The target is a flavodoxin from Aliivibrio, or possibly one domain of it, with this sequence: MINNEAFYKNKMDWLSSQVDVEFPTPESIKGRDVYLSQSLTEQLTFTPDAGLISDTVTVLQVTEHRLTIRWAMTVASQWENTYDDVLEFLTQVDVSDEYQLFVALDGMKPVAACISQIIDGTMYVSDVVVNGDSINENGFISAVMEQQSSLSGSKFTSCVKL

Its binding site is formed by three helical segments and the adjoining loops, which mix acidic, basic and nonpolar side chains. The starting design is a helical minibinder of 77 residues: DIGELPPRGFLIILEAANSRSLLELYRRLRSLELNEEEKREIASIFDGLLEAAERGDEEEMRRLADEYLEFVERASR

A model of the two together, with the target as the first chain:
């Protein structure tokens, strides 16, 4: 059985491994250390209410490196003083079959991001960042749940948010 | 040792190339000690990639990615 602590630990192990490479940059190593210093946050069962997504916003699964960069910029924005290091770390992340990353774009501007995974029929989301007024958290997570439902062939009406 | 490049310069090359293999080359480039001529050459390649990306010129981006690969191979010797 996979629980919230297993999701969190497995995510952190996976992300940490993305800089276990030949010639890692010093900035990516520091960014990893900063990112990994986070504590497990309180888990919540998230059932989205009415959400906001402007017509100019597109929610995309991260499937190519250009989207990885925009996803990374959004997630890294949580760190003001170490932004550049965390950004360099997160841009090392490769596309995975096990983890689905999502970014919301308003034109060219990233306005939301998260990490998502489906484990034994349960959808998990973490690292949820929403920037600006064109989308809110309910709107973003609802769109991610809809895309995950389409991808998996299962209907998700709630998820575990960390 | 490409400390002359803007902090966002490497992100520009990674985005323009849209290729994870060029990320590996970037890491090798960062491990090298470049002379001043080499620093100017790689900066020119990065500037070209940025310009091609701004206009959506996929053919020029591929050409410059090849130049980038050749540069790293030469500088690695």
């Amino acid at each position: 059985m996979i629980n919230n602590e297993a999701f969190y630990k497995n995510k952190m192990d996976w992300l940490s491994s993305q800089v276990d490479v030949e010639f890692p940059t010093p900035e990516s190593i520091k960014g990893r250390d900063v990112y990994l210093s986070q504590s497990l946050t309180e888990q919540l069962t998230f059932t989205p209410d009415a959400g906001l997504i402007s017509d100019t916003v597109t929610v995309l699964q991260v499937t190519e490196h250009r989207l990885t960069i925009r996803w990374a910029m959004t997630v890294a924005s949580q760190w003001e003083n170490t932004y550049d290091d965390v950004l360099e770390f997160l841009t090392q992340v490769d596309v995975s079959d096990e983890y689905q990353l999502f970014v919301a774009l308003d034109g060219m501007k990233p306005v939301a991001a998260c990490i998502s995974q489906i484990i034994d029929g349960t959808m998990y989301v973490s690292d949820v960042v929403v920037n600006g007024d064109s989308i809110n958290e309910n709107g973003f997570i609802s769109a991610v749940m809809e895309q995950q439902s389409s991808l998996s062939g299962s209907k998700f009406t709630s998820c575990v948010k960390l | 040792d490409i400390g002359e490049l803007p902090p966002r310069g490497f992100l520009i090359i990674l985005e323009a190339a849209n290729s994870r293999s060029l990320l590996e080359l970037y890491r090798r480039l960062r491990s090298l000690e470049l002379n001043e001529e080499e620093k100017r050459e790689i900066a020119s390649i990065f500037d070209g990639l940025l310009e091609a990306a701004e206009r959506g010129d996929e053919e020029e981006m591929r050409r410059l990615a090849d130049e980038y690969l050749e540069f790293v191979e030469r500088a690695s010797r």

All structures and outcomes here come from computational prediction, and none from an assay. Each mutant is made from, and compared with, the best design so far, called the reference. Mutations are always in the binder.

Arg30Asn shortens a helix 2 side chain that lies against target Thr25 and forms salt bridges with target Glu27 and Glu88. In this model, the mutation appears to leave the binder far worse at binding. No reliable pose emerges, but a short, neutral amide probably cannot replace a cation that spans two carboxylates.

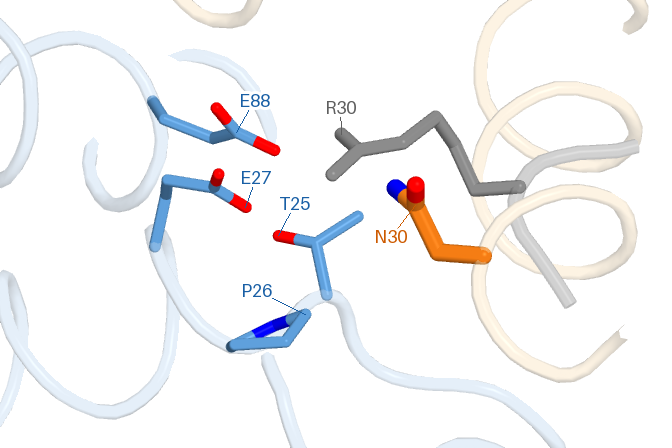
Arg30Asn beside target Thr25, Glu27 and Glu88, with the old side chain in gray, the new one in orange and target residues in blue. The close-ups each come from a single predicted structure, whose polar contacts are dashed; some don't hold up in repeat predictions, and the text doesn't count them.

Tyr26Asn and Arg27Leu alter helix 2 together. Tyr26 only grazes target Thr25 and Glu88, whereas Arg27 rests on target Val21 and Phe23 and hydrogen-bonds to Gln92 and the Glu22 backbone. This mutant is dropped, as it is predicted to bind far worse. Its placement is uncertain. Losing the arginine's hydrogen bonds is a plausible cause, though the two effects cannot be separated.

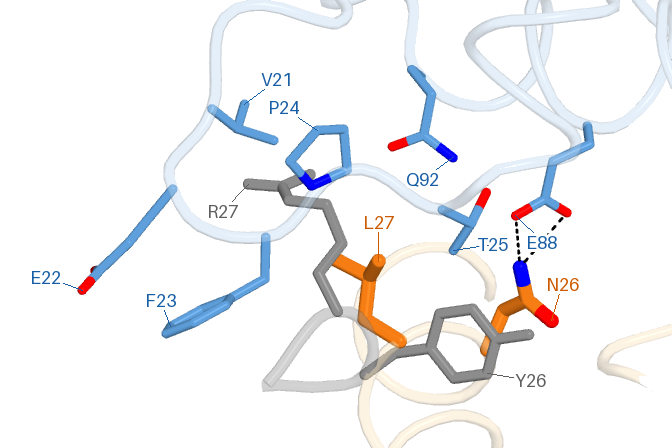
Tyr26Asn and Arg27Leu near target Val21, Glu22, Phe23, Thr25, Glu88 and Gln92.

Glu15Lys reverses a charge on helix 1, where the glutamate pairs with target Arg70 and meets target Arg66 through packing and a backbone hydrogen bond. Once the mutation is made, the modelled interaction is undermined. The new contacts cannot be assigned with confidence, but both target arginines would be expected to repel a lysine.

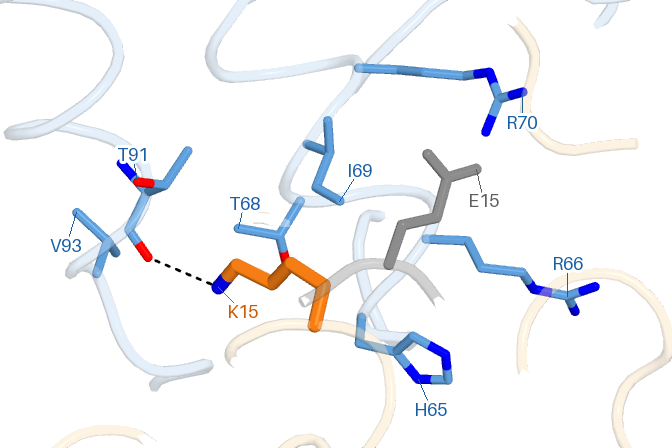
Glu15Lys near target Arg66, Ile69 and Arg70.

Leu14Thr and Arg20Val replace a helix 1 leucine touching target His65 and a helix 2 arginine that pairs with target Asp94 and hydrogen-bonds to the Gln92 backbone. The computed outcome is a less stable complex. The pose is unresolved. The lost salt bridge, reduced nonpolar packing or both may be responsible.

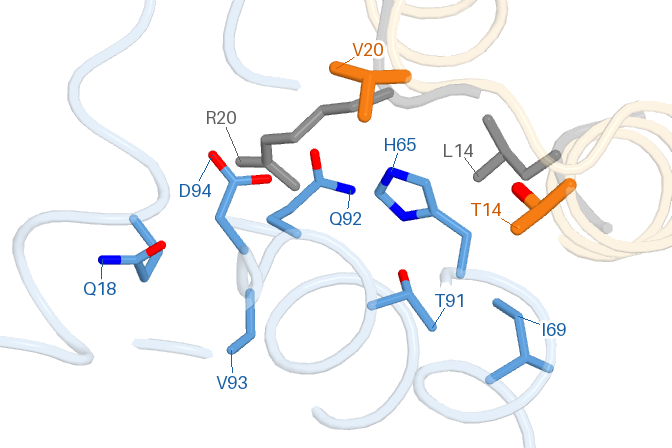
Leu14Thr and Arg20Val near target His65, Gln92 and Asp94.

Tyr68Phe removes a hydroxyl from a helix 4 residue with no persistent target contact. Predicted binding rises, and the mutant becomes the reference. Phe68 makes no lasting contact either, and binder Glu15 loses its backbone hydrogen bond to target Arg66, so the contacts do not explain the gain.

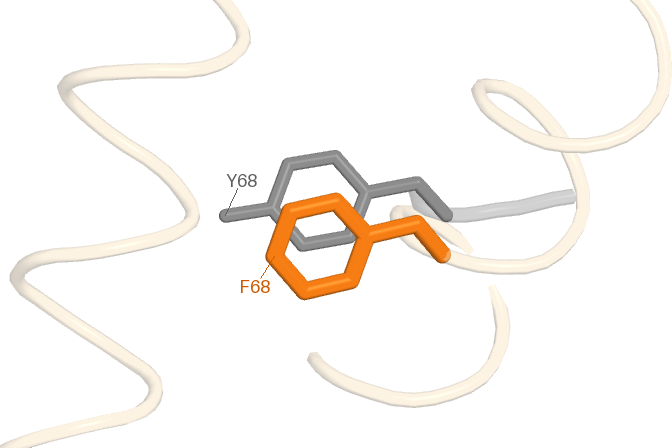
Tyr68Phe, with no target residue close enough to draw.

Leu23Thr and Arg27Ser put small polar residues on helix 2. In the reference, Leu23 leans on target Gln92, while Arg27 hydrogen-bonds to that glutamine and covers target Val21 and Phe23. With both mutations, the binder is expected to bind far less tightly. No dependable arrangement is found. The shorter side chains may fail to reach the target, but neither can be blamed alone.

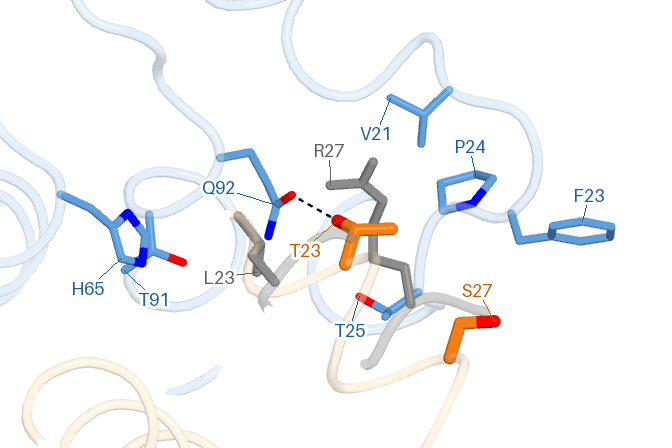
Leu23Thr and Arg27Ser near target Val21, Phe23 and Gln92.

Arg28Met removes the charge from a helix 2 residue lying against target Phe23. In this model, the change appears to leave the binder worse at binding. Methionine touches the same ring, so the contacts offer no clear explanation.

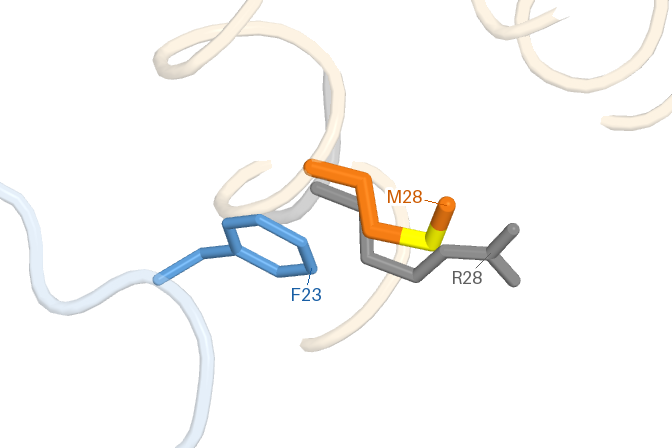
Arg28Met beside target Phe23.

Arg30Tyr places an aromatic ring where the reference arginine contacts target Thr25 and pairs with target Glu27. The mutant is discarded, with far worse predicted binding. It cannot be positioned reliably. Because tyrosine fares as poorly as asparagine, this position probably needs positive charge, which neither bulk nor polarity replaces.

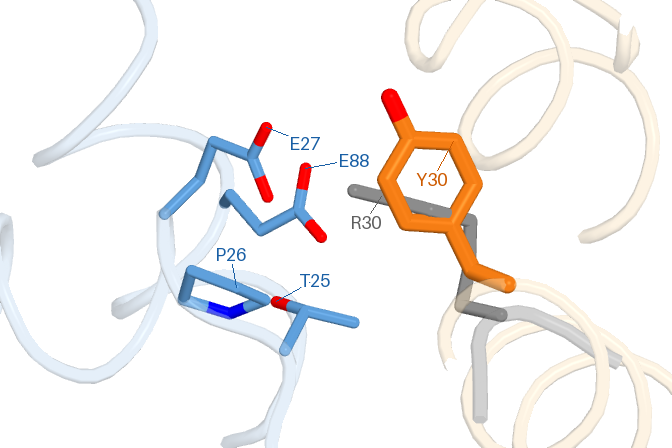
Arg30Tyr laid onto the earlier design's pose, near target Thr25, Glu27 and Glu88.

Pro7Phe changes a helix 1 proline that has no consistent contact with the target. Once it is made, the modelled interaction is greatly strengthened, and this mutant becomes the reference. Phe7 packs against target Glu88 and Thr91, while binder Asn18 gains packing with target Glu64 and binder Leu23 with target Thr91. The ring probably extends the interface over surface that proline cannot reach.

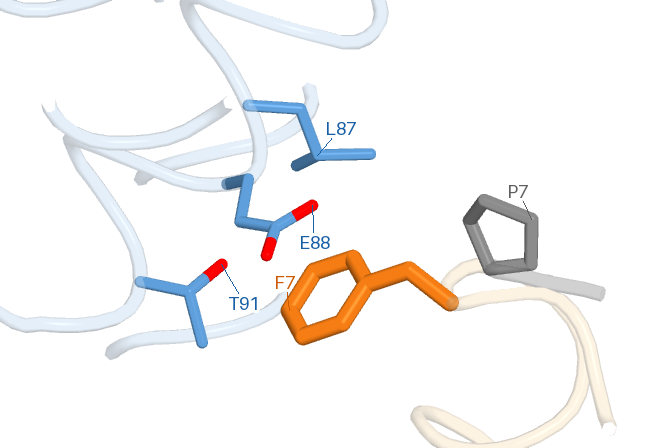
Pro7Phe near target Leu87, Glu88 and Thr91.

Phe7Asn exchanges that ring, seated on target Glu88 and Thr91, for a small amide. The computed result is a strongly destabilized complex. Asn7 merely brushes target Asp84 and Glu88. Binder Arg8 loses its packing with target Tyr83 and its salt bridge to Asp84, and binder Asn18 no longer packs against target Glu64. The ring may therefore help to seat other residues too.

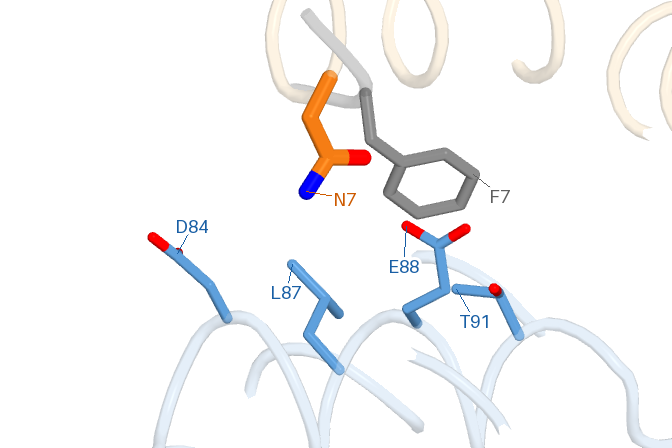
Phe7Asn near target Asp84, Leu87, Glu88 and Thr91.

Ile2Pro, in the N-terminal loop, and Gly9Arg, in helix 1, change two residues without sustained target contacts. Predicted binding rises, and both are carried into the new reference. Neither new residue engages the target steadily, leaving the gain unexplained by contacts. Replacing glycine could stabilize the helix and proline could stiffen the loop, but neither mutation is tested alone.

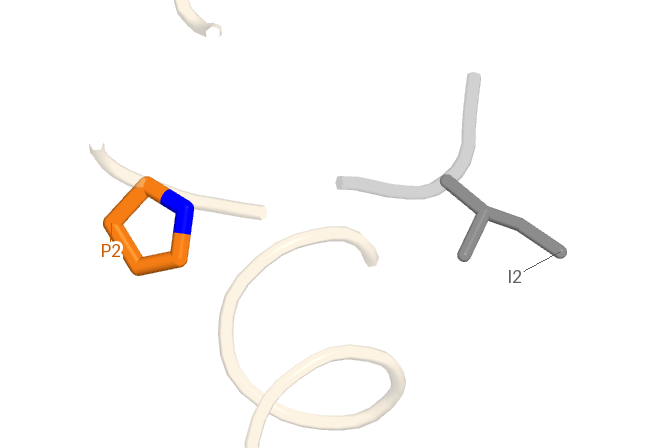
Ile2Pro, with the old binder laid onto the new pose and no target residue close enough to draw.

Arg8His alters the helix 1 residue that lies on target Tyr83 and pairs with target Asp84. With it, the binder is expected to bind about as tightly, and the reference is retained. His8 has no regular target contact, while binder Leu14 picks up target Ile69. Either the salt bridge contributes little or the added packing offsets its loss.

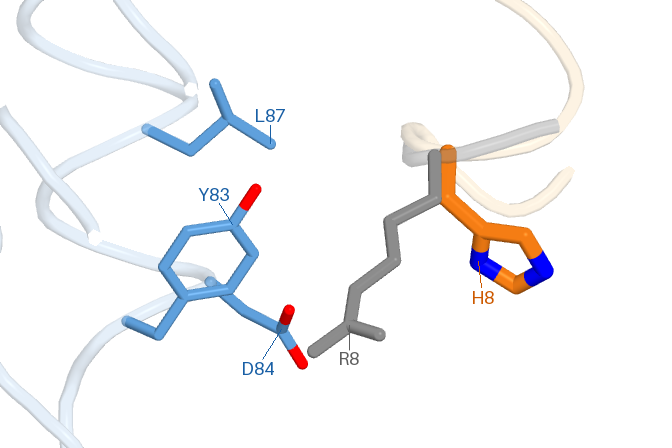
Arg8His near target Tyr83, Asp84 and Leu87.

Phe7His and Asn18Arg change the ring on target Glu88 and Thr91 and the loop residue between helices 1 and 2. Asn18 nestles against target Glu64 and Arg66, hydrogen-bonding to Glu64 and to the backbone of His65 and Arg66. In this model, the pair appears to leave the binder far worse at binding. His7 touches and hydrogen-bonds to target Glu88 but gives up Thr91, and Arg18 loses the loop's hydrogen bonds while bringing its charge close to target Arg66. Repulsion and poorer packing may both contribute.

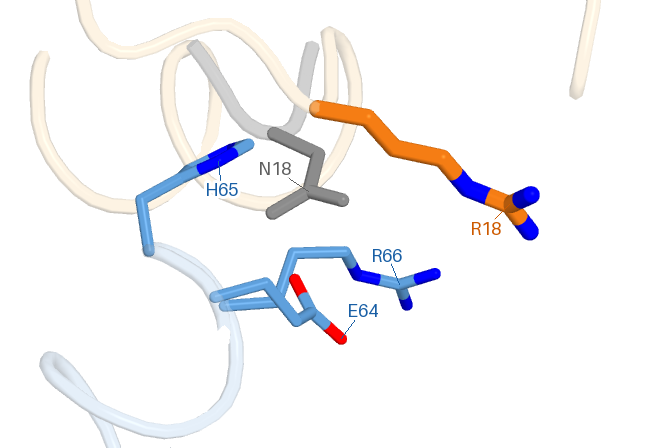
Asn18Arg near target Glu64, His65 and Arg66.

Leu23Arg introduces a charge where the helix 2 leucine sits against target Thr91 and Gln92. This mutant is set aside, being predicted to bind far worse. Arg23 forms a salt bridge with target Asp94 and hydrogen bonds to the Thr91 and Gln92 backbone, but binder Arg20 loses its bonds to the backbone of target Gln92 and Val93. The new arginine seems to compete for a site already occupied, while sacrificing nonpolar packing.

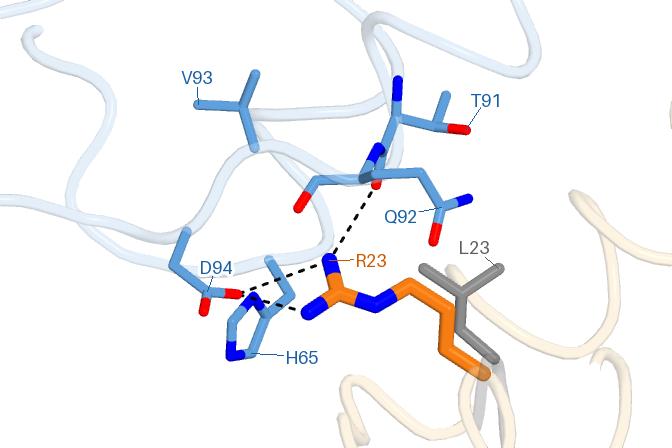
Leu23Arg near target Thr91, Gln92, Val93 and Asp94.

Arg20Lys swaps one cation for another. The arginine contacts target His65, pairs with Asp94 and hydrogen-bonds to the backbone of Gln92 and Val93. The mutation leaves the computed stability of the complex essentially unchanged and is not carried forward. Lys20 keeps the His65 contact, the salt bridge and the Gln92 bond, suggesting that the bond to target Val93 is dispensable.

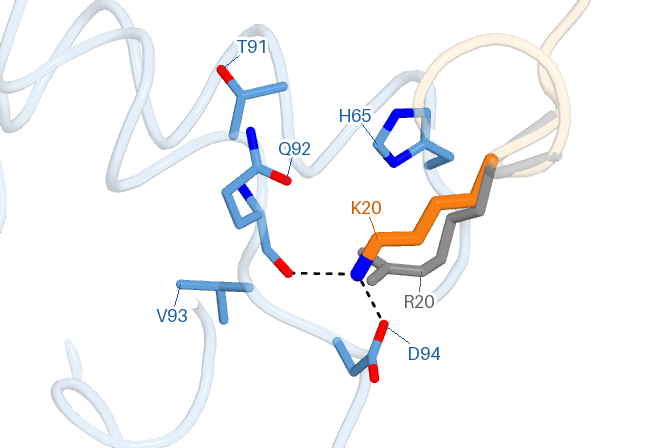
Arg20Lys near target His65, Gln92, Val93 and Asp94.

Arg20Met replaces the same arginine, with its links to target His65, Gln92, Val93 and Asp94, by a long neutral side chain. Predicted binding drops. Met20 retains only the packing against target His65. Taken with the lysine mutant, this suggests that the position needs a charged hydrogen-bond donor as well as length.

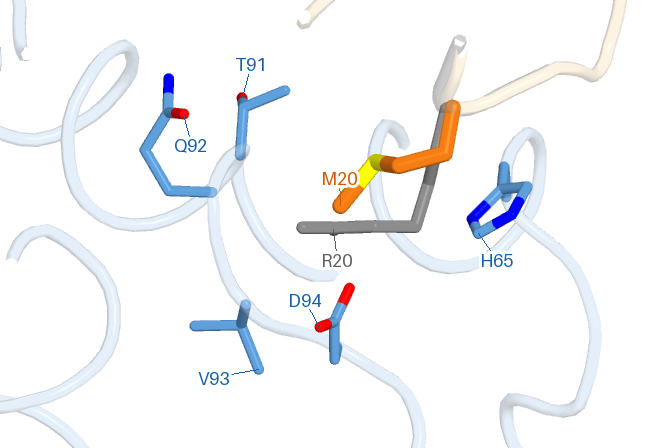
Arg20Met near target His65, Gln92, Val93 and Asp94.

Arg27Ile puts a branched hydrocarbon where arginine stretches across target Val21, Phe23 and Thr25 and hydrogen-bonds to Gln92 and the Glu22 backbone. Once it is made, the modelled interaction weakens. Ile27 touches target Thr25 and Gln92 without either hydrogen bond, and both it and binder Arg28 lack packing with target Phe23. Arginine's reach and polar tip probably hold this target loop, consistent with the double mutants containing leucine or serine here.

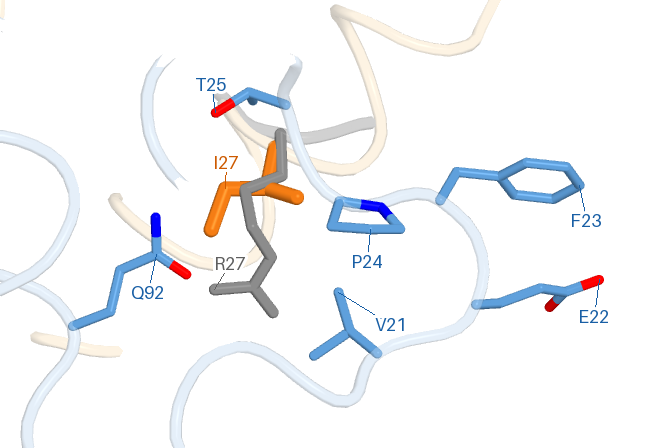
Arg27Ile near target Val21, Glu22, Phe23, Thr25 and Gln92.

Phe7Asn is now made in the reference carrying Pro2 and Arg9, removing the ring from target Glu88 and Thr91. The predicted outcome is a much less stable complex. Asn7 holds no lasting contact, and binder Arg8, Leu11 and Arg20 lose packing with target Tyr83, Ile69 and His65, respectively. The ring thus appears to support the wider interface in both backgrounds.

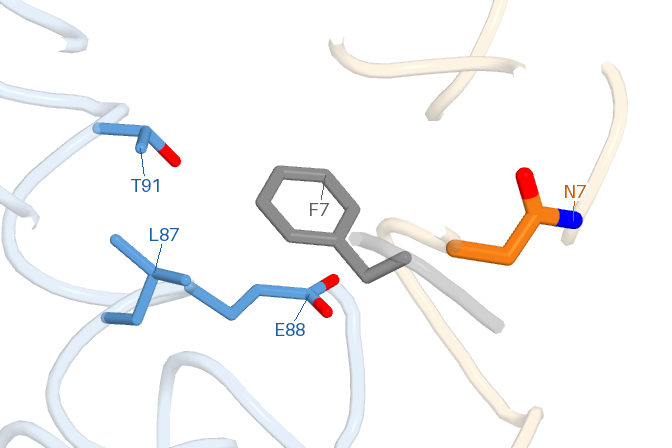
Phe7Asn near target Leu87, Glu88 and Thr91.

Phe7Tyr and Leu14Phe add a hydroxyl to the ring on target Glu88 and Thr91 and enlarge a leucine that only skims target His65, Ile69 and Thr91. Predicted binding stays about level, and the reference stands. Tyr7 still lies on target Glu88 and now hydrogen-bonds to Thr91, while Phe14 remains in marginal contact. Either six-membered ring seems acceptable at position 7, although the two mutations could offset each other.

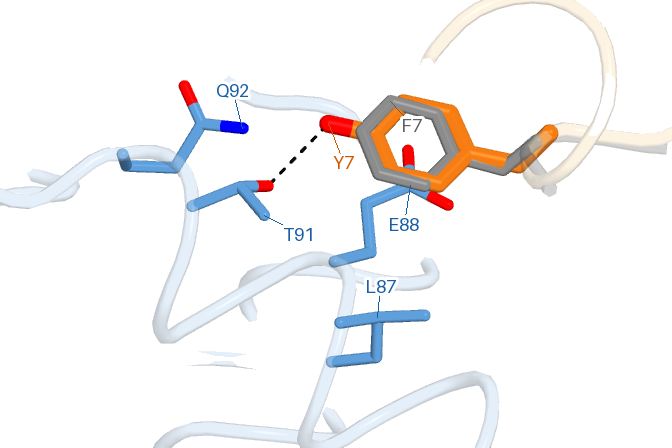
Phe7Tyr near target Leu87, Glu88, Thr91 and Gln92.

The best design overall carries Ile2Pro, Pro7Phe, Gly9Arg and Tyr68Phe. It has a confidently modelled interface and is predicted to bind far better than the starting design. Its sequence is: DPGELPFRRFLIILEAANSRSLLELYRRLRSLELNEEEKREIASIFDGLLEAAERGDEEEMRRLADEFLEFVERASR

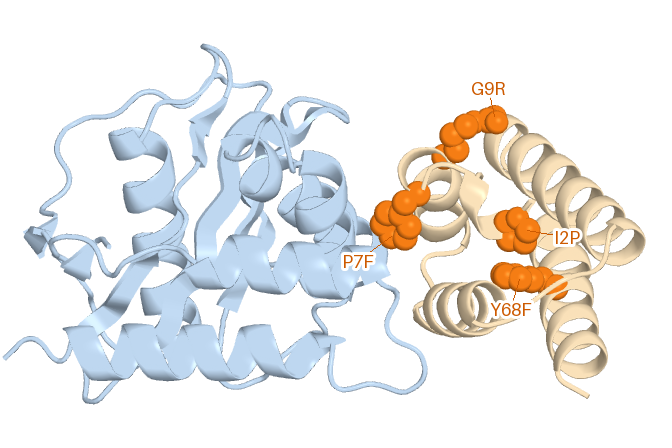
The final complex, with the target in pale blue, the binder in pale orange and the side chains that differ from the start as orange spheres.

The predictions favor a binder that combines nonpolar packing around target Thr91 with charges matched to the surrounding surface. On helix 1, they favor phenylalanine, or perhaps tyrosine, at position 7 over target Glu88 and Thr91, and an acidic residue at position 15 facing target Arg66 and Arg70. Binder Leu11 covers target Ile69 and Leu87, and binder Asn18 hydrogen-bonds to target residues 64 to 66, although neither is varied alone. On helix 2, they favor arginine or lysine at position 20 for target Asp94, leucine at 23 against target Thr91 and Gln92, arginines at 27 and 28 along the target's Phe23 loop, and arginine at 30 for target Glu27 and Glu88. Binder positions 8 and 14 appear to allow some variation, and Phe68 and the combination of Pro2 with Arg9 help without steady target contact.

The predictions disfavor neutral replacements for the binder's arginines at 20, 27, 28 and 30, a small polar residue at 7, and positive charge next to target Arg66 and Arg70. They also disfavor arginine at 23, where new polar contacts come at the expense of those a neighbor already makes.